Side-chain replacements in a minibinder against a Clp R domain

A phenylalanine on a surface helix, followed directly by a pair of isoleucines, was the most distinctive residue of the binding site on this Clp R domain-containing protein from Chloroflexota. All structures and outcomes here were computed, with no affinity measurements behind them.

Target sequence: MGGKFDKFNEYARRVLAYATEEAYRFNHNYIGTEHILLGLMRVSDSTAARALANLRVELDKVYHAVEFIIGRGQKLVVGDIGLTPRSKKSIELAIDEARKLNHHYIGTEHLLLGLMREGEGIAAGILFSLGISLERVRNEVMKLIKETSQNE

Starting minibinder, 66 residues: MLEELEKLAKKLEKKLPKYKKINKKLREKYGSLDVAPGIAEYFRKALKLFFEYIDTKELIEELKKQ

Predicted starting complex, target first:
């Protein structure tokens, strides 16, 4: 996993750290796509969070949806926790998205696209229920990447 | 209008506990909801009900402020 994360930029690393924190907060001994989605939205100055905000996705609604669907675990979680198979697949698809864009980094925008491309986990289900499609996300992400490249 | 919205909210609220039970069984069977087969479609349906409930409750609160 160390080599997998070498190209993650600081924002994407913060997302994964927050996702881990959310899993512990819910007493879940795993990091699911739902926790990654919460992490994405907590890094509010990231490209992914800005894309979701421009699509009018509200953090409060997502957080309540995660609480409603998942609930809290019954036992305090101790020790290291790992990614679910769908979270791992989402990250692999994020890496593929960066490759397709000829990006030499993995950012939050790629993580968001990876979650949506995976398409079968809780994060995708939440976003689909809010009317957010992969195509809408991709269009907004591409718009913001161009804006960010011009400002950076 | 307010009375009808409160009746709708109670009706929706009565449907939500069944998802809690289903979610528990899915977690027991698969170890995590996130890996259950068809979970995205299941959640799309469950969340439609949940968001309808939340929106109804918000409208009730708005009307009470008037």
């Amino acid at each position: 996993m160390g080599g997998k994360f070498d190209k993650f930029n600081e924002y994407a690393r913060r997302v994964l750290a927050y996702a881990t924190e959310e899993a512990y907060r819910f007493n879940h001994n795993y990091i699911g796509t739902e926790h990654i989605l919460l992490g994405l939205m907590r890094v509010s100055d990231s490209t992914a969070a800005r894309a979701l905000a421009n699509l009018r996705v509200e953090l409060d609604k997502v957080y309540h949806a995660v609480e409603f669907i998942i609930g809290r675990g019954q036992k305090l979680v101790v020790g290291d926790i790992g990614l679910t198979p769908r979270s791992k697949k989402s990250i692999e698809l994020a890496i593929d998205e960066a490759r397709k864009l000829n990006h030499h980094y993995i950012g939050t925008e790629h993580l968001l696209l990876g979650l949506m491309r995976e398409g079968e986990g809780i994060a995708a289900g939440i976003l689909f229920s809010l009317g957010i499609s992969l195509e809408r996300v991709r269009n907004e992400v591409m718009k913001l990447i161009k804006e960010t490249s011009q400002n950076e | 209008m307010l009375e009808e919205l409160e009746k709708l909210a109670k009706k929706l609220e009565k449907k939500l506990p069944k998802y809690k039970k289903i979610n528990k069984k899915l977690r027991e069977k698969y170890g995590s909801l996130d890996v259950a087969p068809g979970i995205a479609e299941y959640f799309r349906k469950a969340l439609k009900l949940f968001f309808e409930y939340i929106d109804t409750k918000e409208l009730i609160e708005e009307l009470k402020k008037q």

In the starting model, the binder's first helix lay against that phenylalanine, target Phe68, and its neighbors Ile69 and Ile70. The following loop reached target Thr33, Thr84 and Arg86, and the second helix ran from target Glu120 and Gly121 past Ile126 to Lys61. Each variant made one replacement in the running best binder, initially this starting design, and was compared with it.

The replacement p.Leu16Ile, in the first helix, was computed to be neutral. Both isomers rested against target Phe68, so the position of the branch appeared to matter little. Leucine was kept.

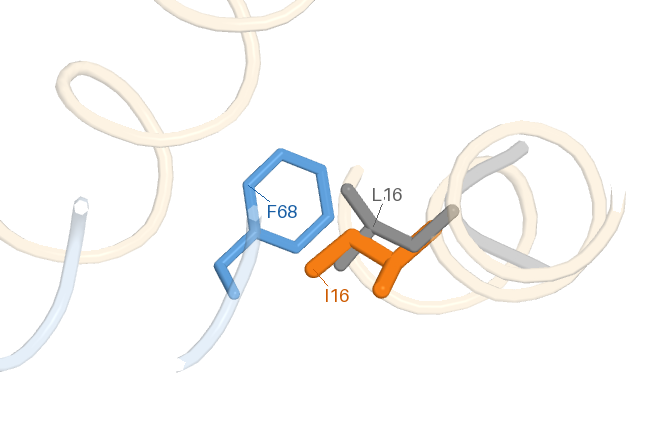
Binder p.Leu16Ile beside target Phe68, with the old side chain in gray, the new one in orange and the target in blue. The close-ups each come from a single predicted structure, whose polar contacts are dashed; the text follows the consensus of the predictions, so the two can differ.

In the loop, p.Val35Ala made no appreciable computed difference and was set aside. Valine had contacted target Thr84 and Pro85 and hydrogen-bonded through its backbone to Arg86, whereas alanine only grazed Arg86. The valine's packing seemed dispensable.

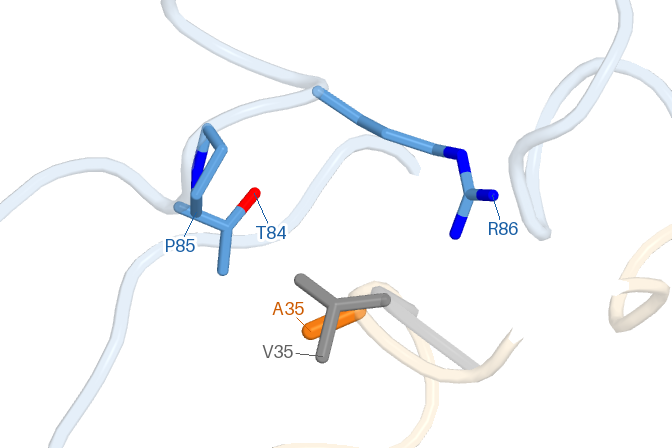
Binder p.Val35Ala with target Thr84, Pro85 and Arg86.

The first-helix variant p.Arg27Gly was computed to be level with the running best, which stayed unchanged. Arginine had donated a hydrogen bond to the backbone of target Ile70, and glycine made no consistent contact. A new contact between binder Asp34 and target Arg86 may have offset the loss.

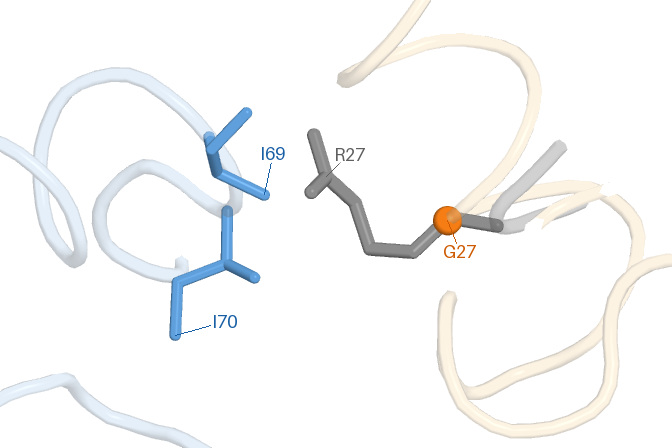
Binder p.Arg27Gly with target Ile69 and Ile70.

Also in the first helix, p.Tyr19Val was computed to be neutral and was not retained. Valine still reached target Phe68, as tyrosine had, suggesting that this contact did not require an aromatic partner.

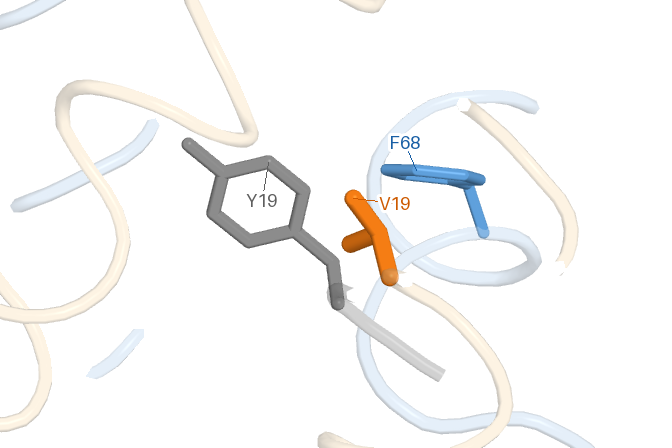
Binder p.Tyr19Val with target Phe68.

In the second helix, p.Leu47Ala was computed to be favorable and became the running best. Leucine had pressed against target Ala65, Ile69, Ile126 and Ser129, while alanine only brushed Ile69, Ile126 and Ser129. Binder Ile39, Phe43 and Arg44 gained contacts with target Ile122, Ile70 and Gly125, respectively, although binder Leu33 lost target Ile69 and binder Asp34 lost its packing against target Ile122. A smaller side chain may have let the helix settle more comfortably onto the target.

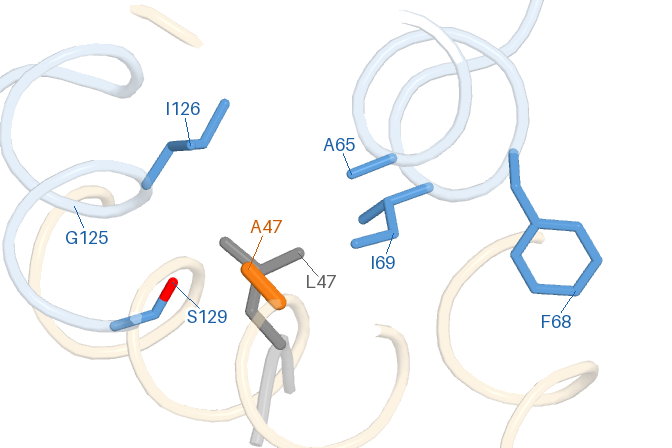
Binder p.Leu47Ala with target Ala65, Ile69, Ile126 and Ser129.

One helical turn away, p.Phe43Ile was computed to be favorable and was carried forward with Ala47. The ring had contacted target Ile69, Ile70, Ile122 and Ile126. Isoleucine concentrated on target Ile122, Gly125 and Ile126, and binder Asp34 regained its packing against Ile122. A compact, branched hydrocarbon probably fitted this isoleucine-rich surface better than a broad, flat ring.

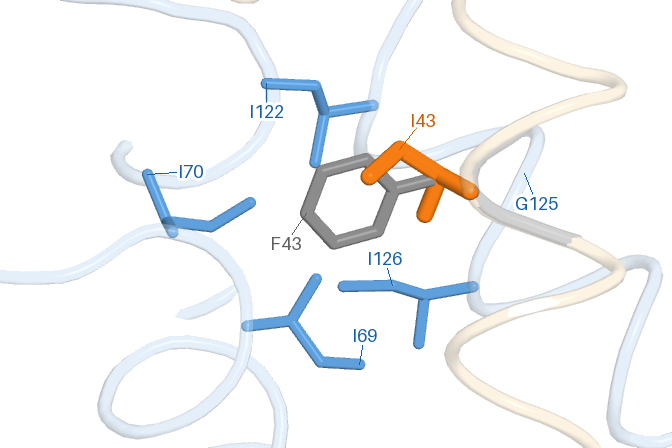
Binder p.Phe43Ile with target Ile69, Ile70, Ile122, Gly125 and Ile126.

Farther along the second helix, p.Phe50Leu was computed to be neutral, leaving the running best in place. Leucine preserved the ring's contacts with target Ala65 and Phe68 but exchanged His64 for Ile69. Binder Ile54 picked up target His64, while binder Glu58 lost its salt bridge to target Lys61.

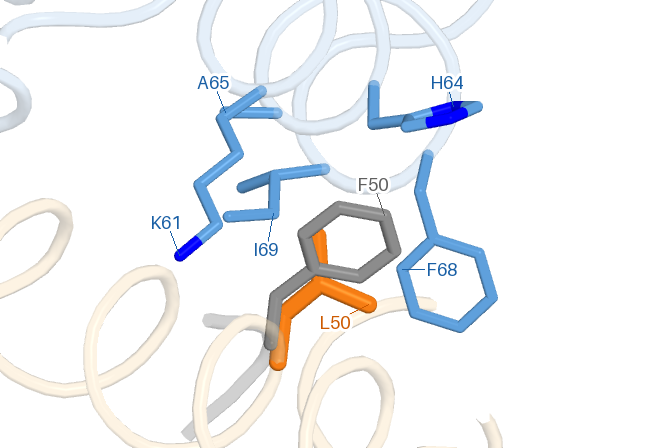
Binder p.Phe50Leu with target Lys61, His64, Ala65, Phe68 and Ile69.

A smaller residue at the same position, p.Phe50Val, brought no computed gain or loss and was not kept. Valine also traded target His64 for Ile69 while holding Ala65 and Phe68, and the binder's Glu58 salt bridge again disappeared. Modest hydrophobic bulk apparently sufficed here.

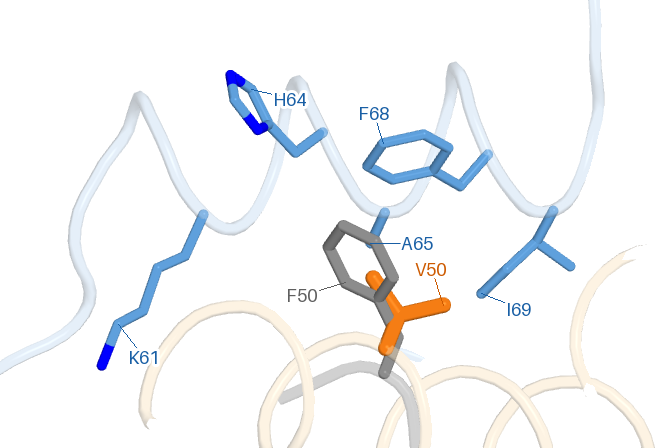
Binder p.Phe50Val with target Lys61, His64, Ala65, Phe68 and Ile69.

Late in the second helix, p.Glu58Asp was computed to be neutral, so glutamate stayed. The shorter acid scarcely reached target Lys61 and no longer formed the salt bridge, which suggested that this ion pair contributed little.

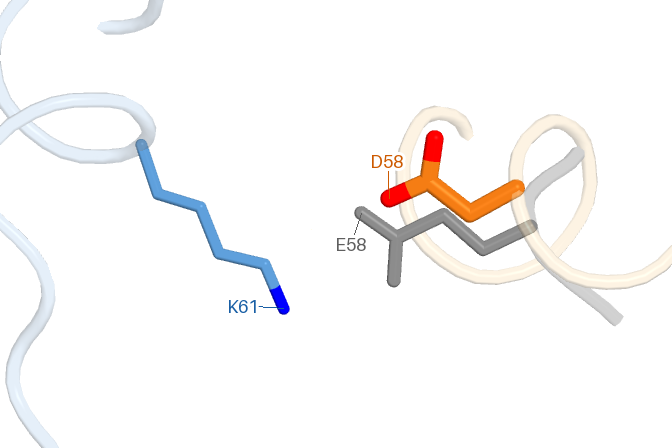
Binder p.Glu58Asp with target Lys61.

The loop variant p.Leu33Phe was computed to match the running best without displacing it. Both side chains lay against target Ile70 and Ile122. The ring reached no new partner, and binder Asp34, Val35 and Arg44 lost packing against target Ile122, Thr84 and Gly125, respectively, at no evident cost.

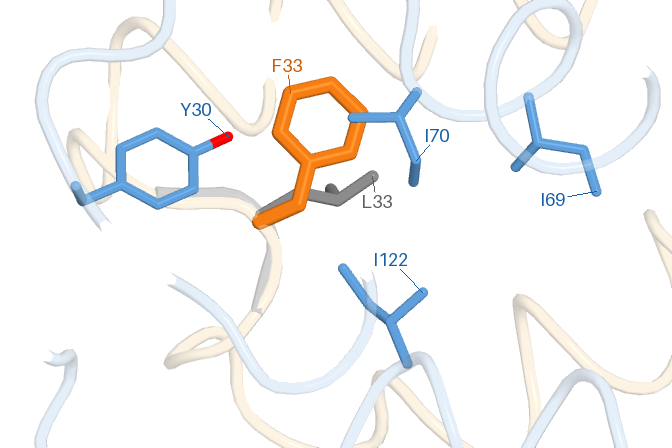
Binder p.Leu33Phe with target Tyr30, Ile69, Ile70 and Ile122.

Back in the second helix, the computed effect of p.Phe50Ile was neutral. Like leucine and valine, isoleucine met target Ala65, Phe68 and Ile69 and gave up His64. Phenylalanine remained, although this nonpolar patch seemed to accept several shapes.

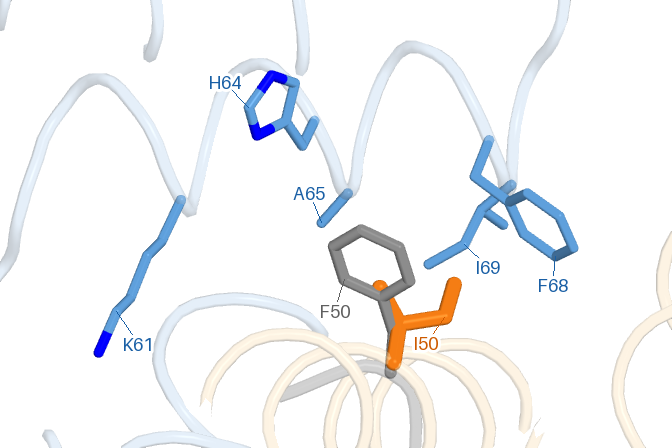
Binder p.Phe50Ile with target His64, Ala65, Phe68 and Ile69.

With p.Leu16Tyr in the first helix, the computed outcome was essentially unchanged, and leucine stayed. Tyrosine maintained the contact with target Phe68 and added a hydrogen bond to its backbone. That gain may have been cancelled as binder Lys20, Asn23 and Leu33 lost packing against target Phe68, Ile69 and Ile122, respectively.

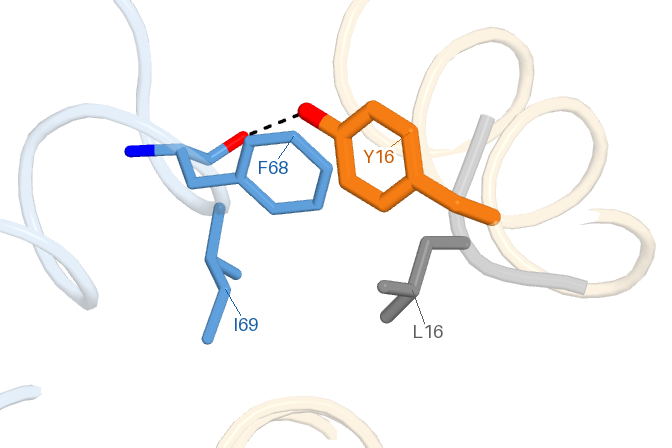
Binder p.Leu16Tyr with target Phe68 and Ile69.

The second-helix replacement p.Ile54Met was computed to be neutral and was dropped. Isoleucine had only skimmed target Lys61, whereas the longer, flexible methionine lay against both Lys61 and His64. Binder Ile43 also gained target Ile69, but the extra contact brought no predicted advantage.

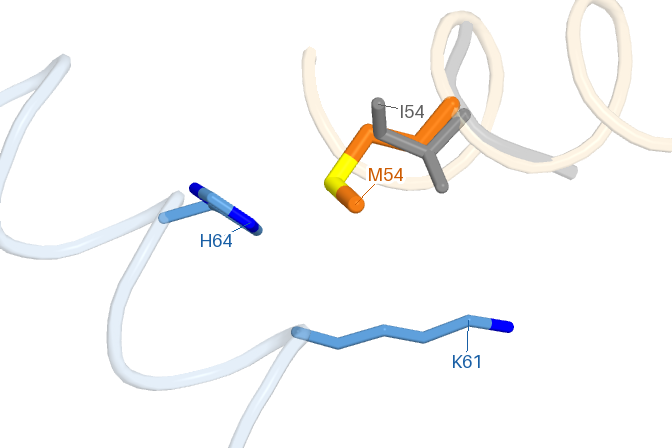
Binder p.Ile54Met with target Lys61 and His64.

In the loop, p.Asp34Leu was computed to be unfavorable and was rejected. Aspartate had nestled against target Gly32, Thr33 and Ile122, hydrogen-bonding to the backbones of Thr33 and Ile122 and the side chains of Thr33 and Thr84, while its own backbone bonded to target Arg86. Leucine merely leaned on target Tyr30 and Thr84. The binder shifted, its Asn23 and Tyr42 bonding to the backbones of target Ile70 and Ile69 as its Ser32 and Leu33 lost contacts. The carboxylate's hydrogen bonds probably located the loop and outweighed any repulsion from nearby target Glu34.

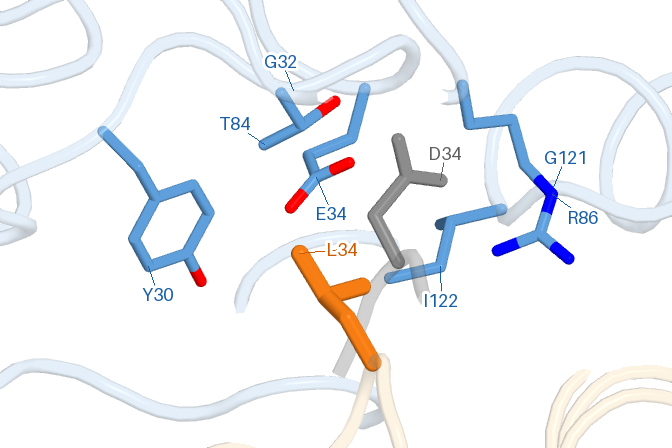
Binder p.Asp34Leu with target Tyr30, Gly32, Glu34, Thr84, Arg86 and Ile122.

In the second helix, p.Ala46Val was computed to be strongly favorable and joined Ile43 and Ala47 in the running best. Alanine had sat against target Ile69, yet valine made only glancing contact with Phe68 and Ile69. Binder Leu33 and Ile43 gained packing against target Ile69, while binder Asn23 lost it. Valine may have helped arrange the neighboring hydrophobic side chains, but the contacts did not explain the size of the gain.

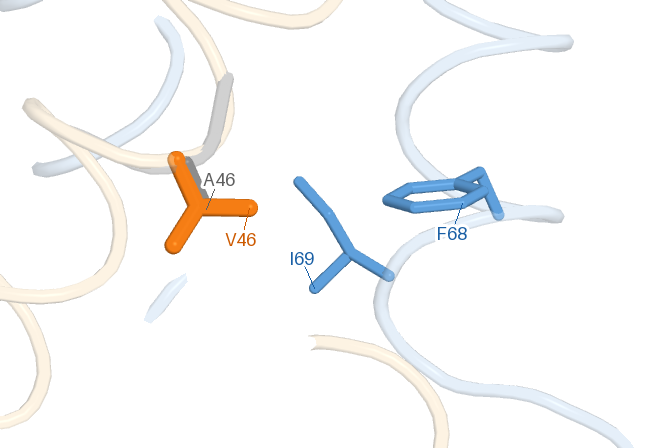
Binder p.Ala46Val with target Phe68 and Ile69.

Near the start of that helix, p.Ile39Gln was computed to be strongly unfavorable, and isoleucine was retained. It had covered target Gly121, whereas glutamine hardly engaged the target beyond a light touch on Glu120. Binder Arg44 lost target Gly125, although binder Asp34 gained packing against target Arg86. Glycine leaves its backbone open to close packing, and a flexible polar amide was probably a poor substitute for a hydrophobic cover.

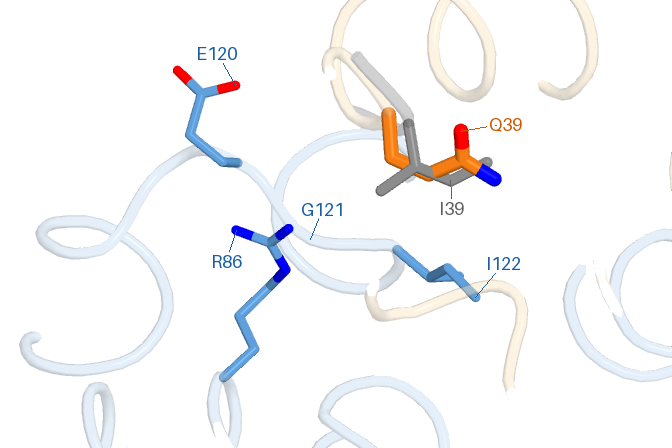
Binder p.Ile39Gln with target Arg86, Glu120, Gly121 and Ile122.

Toward the helix's other end, p.Glu58Gln was computed to be neutral and was not adopted. A hydrogen bond to target Lys61 took the place of the salt bridge. Together with the aspartate variant, this implied that the ion pair was optional.

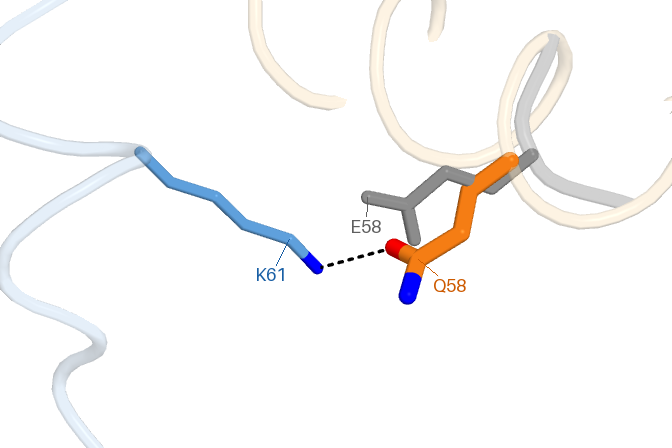
Binder p.Glu58Gln with target Lys61.

The first-helix replacement p.Arg27Lys left the computed outcome about the same, so arginine stayed. Lysine hydrogen-bonded to target His28 instead of the Ile70 backbone. Since glycine had also been tolerated here, neither bond appeared essential.

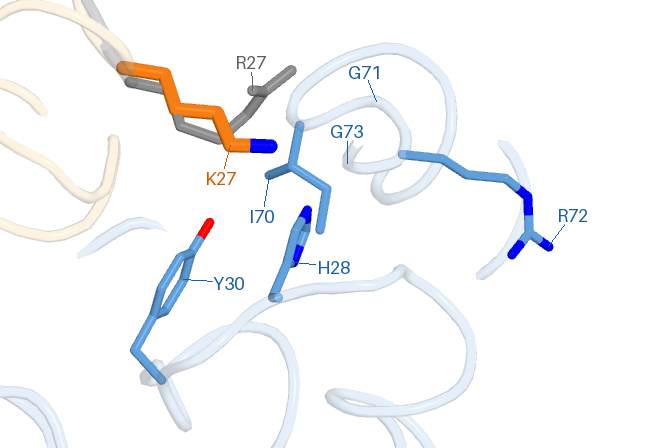
Binder p.Arg27Lys with target His28, Tyr30 and Ile70 through Gly73.

In the same helix, p.Leu16Ala was computed to be unfavorable and was discarded. Alanine still touched target Phe68, so the contact partner alone did not explain the result. Because isoleucine and tyrosine had matched leucine in earlier backgrounds, a plausible reading was that a methyl group covered too little of the ring.

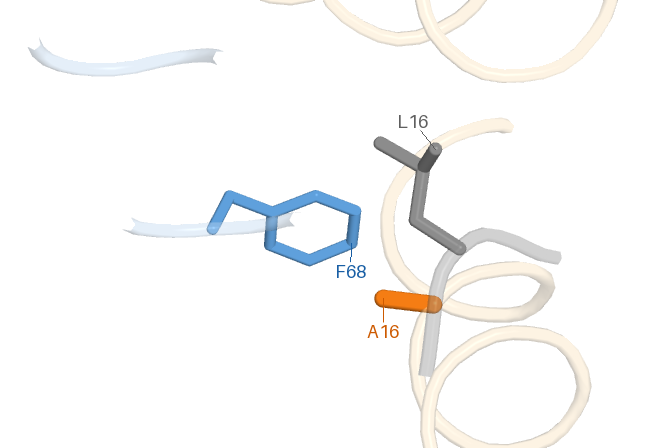
Binder p.Leu16Ala with target Phe68.

The best design overall combined p.Phe43Ile, p.Ala46Val and p.Leu47Ala. It was computed to be far more favorable than the start, and its interface was predicted with confidence.

Final sequence: MLEELEKLAKKLEKKLPKYKKINKKLREKYGSLDVAPGIAEYIRKVAKLFFEYIDTKELIEELKKQ

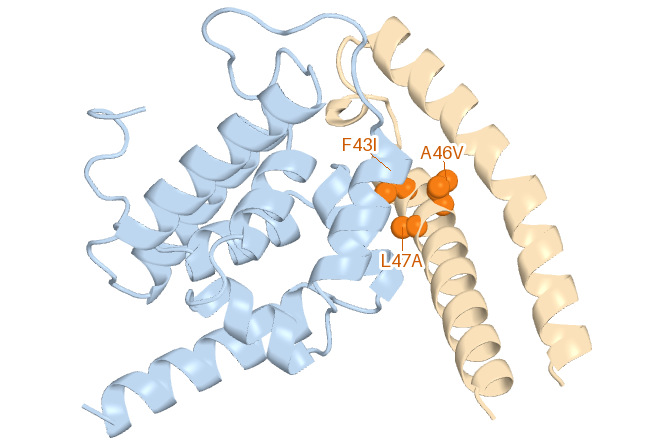
The final complex, with the target in pale blue, the binder in pale orange and binder Ile43, Val46 and Ala47 as orange spheres.

The predictions favored compact hydrophobic side chains where the binder's second helix met target Ile69, Ile122 and Ile126: isoleucine at position 43, valine at 46 and alanine at 47. Fit seemed to matter more than bulk, since positions 43 and 47 improved on shrinking and position 46 on growing. They also favored a hydrophobic Ile39 over target Gly121, a hydrogen-bonding Asp34 beside target Thr33 and Thr84, and a residue of about leucine's size or larger at binder position 16 against target Phe68.

Binder position 50 accepted every hydrophobic residue tried, and positions 19, 27, 33, 35, 54 and 58 tolerated their individual replacements without improving. Binder Phe51, set against target Val62, Ala65, Ile126 and Leu130, and binder Asp55, paired with target Lys61, belonged to the modelled interface but were never varied. For predicted binding, the choices to avoid were a nonpolar replacement for Asp34, a polar one for Ile39, a very small residue at 16, and a return to the bulkier side chains at 43 and 47.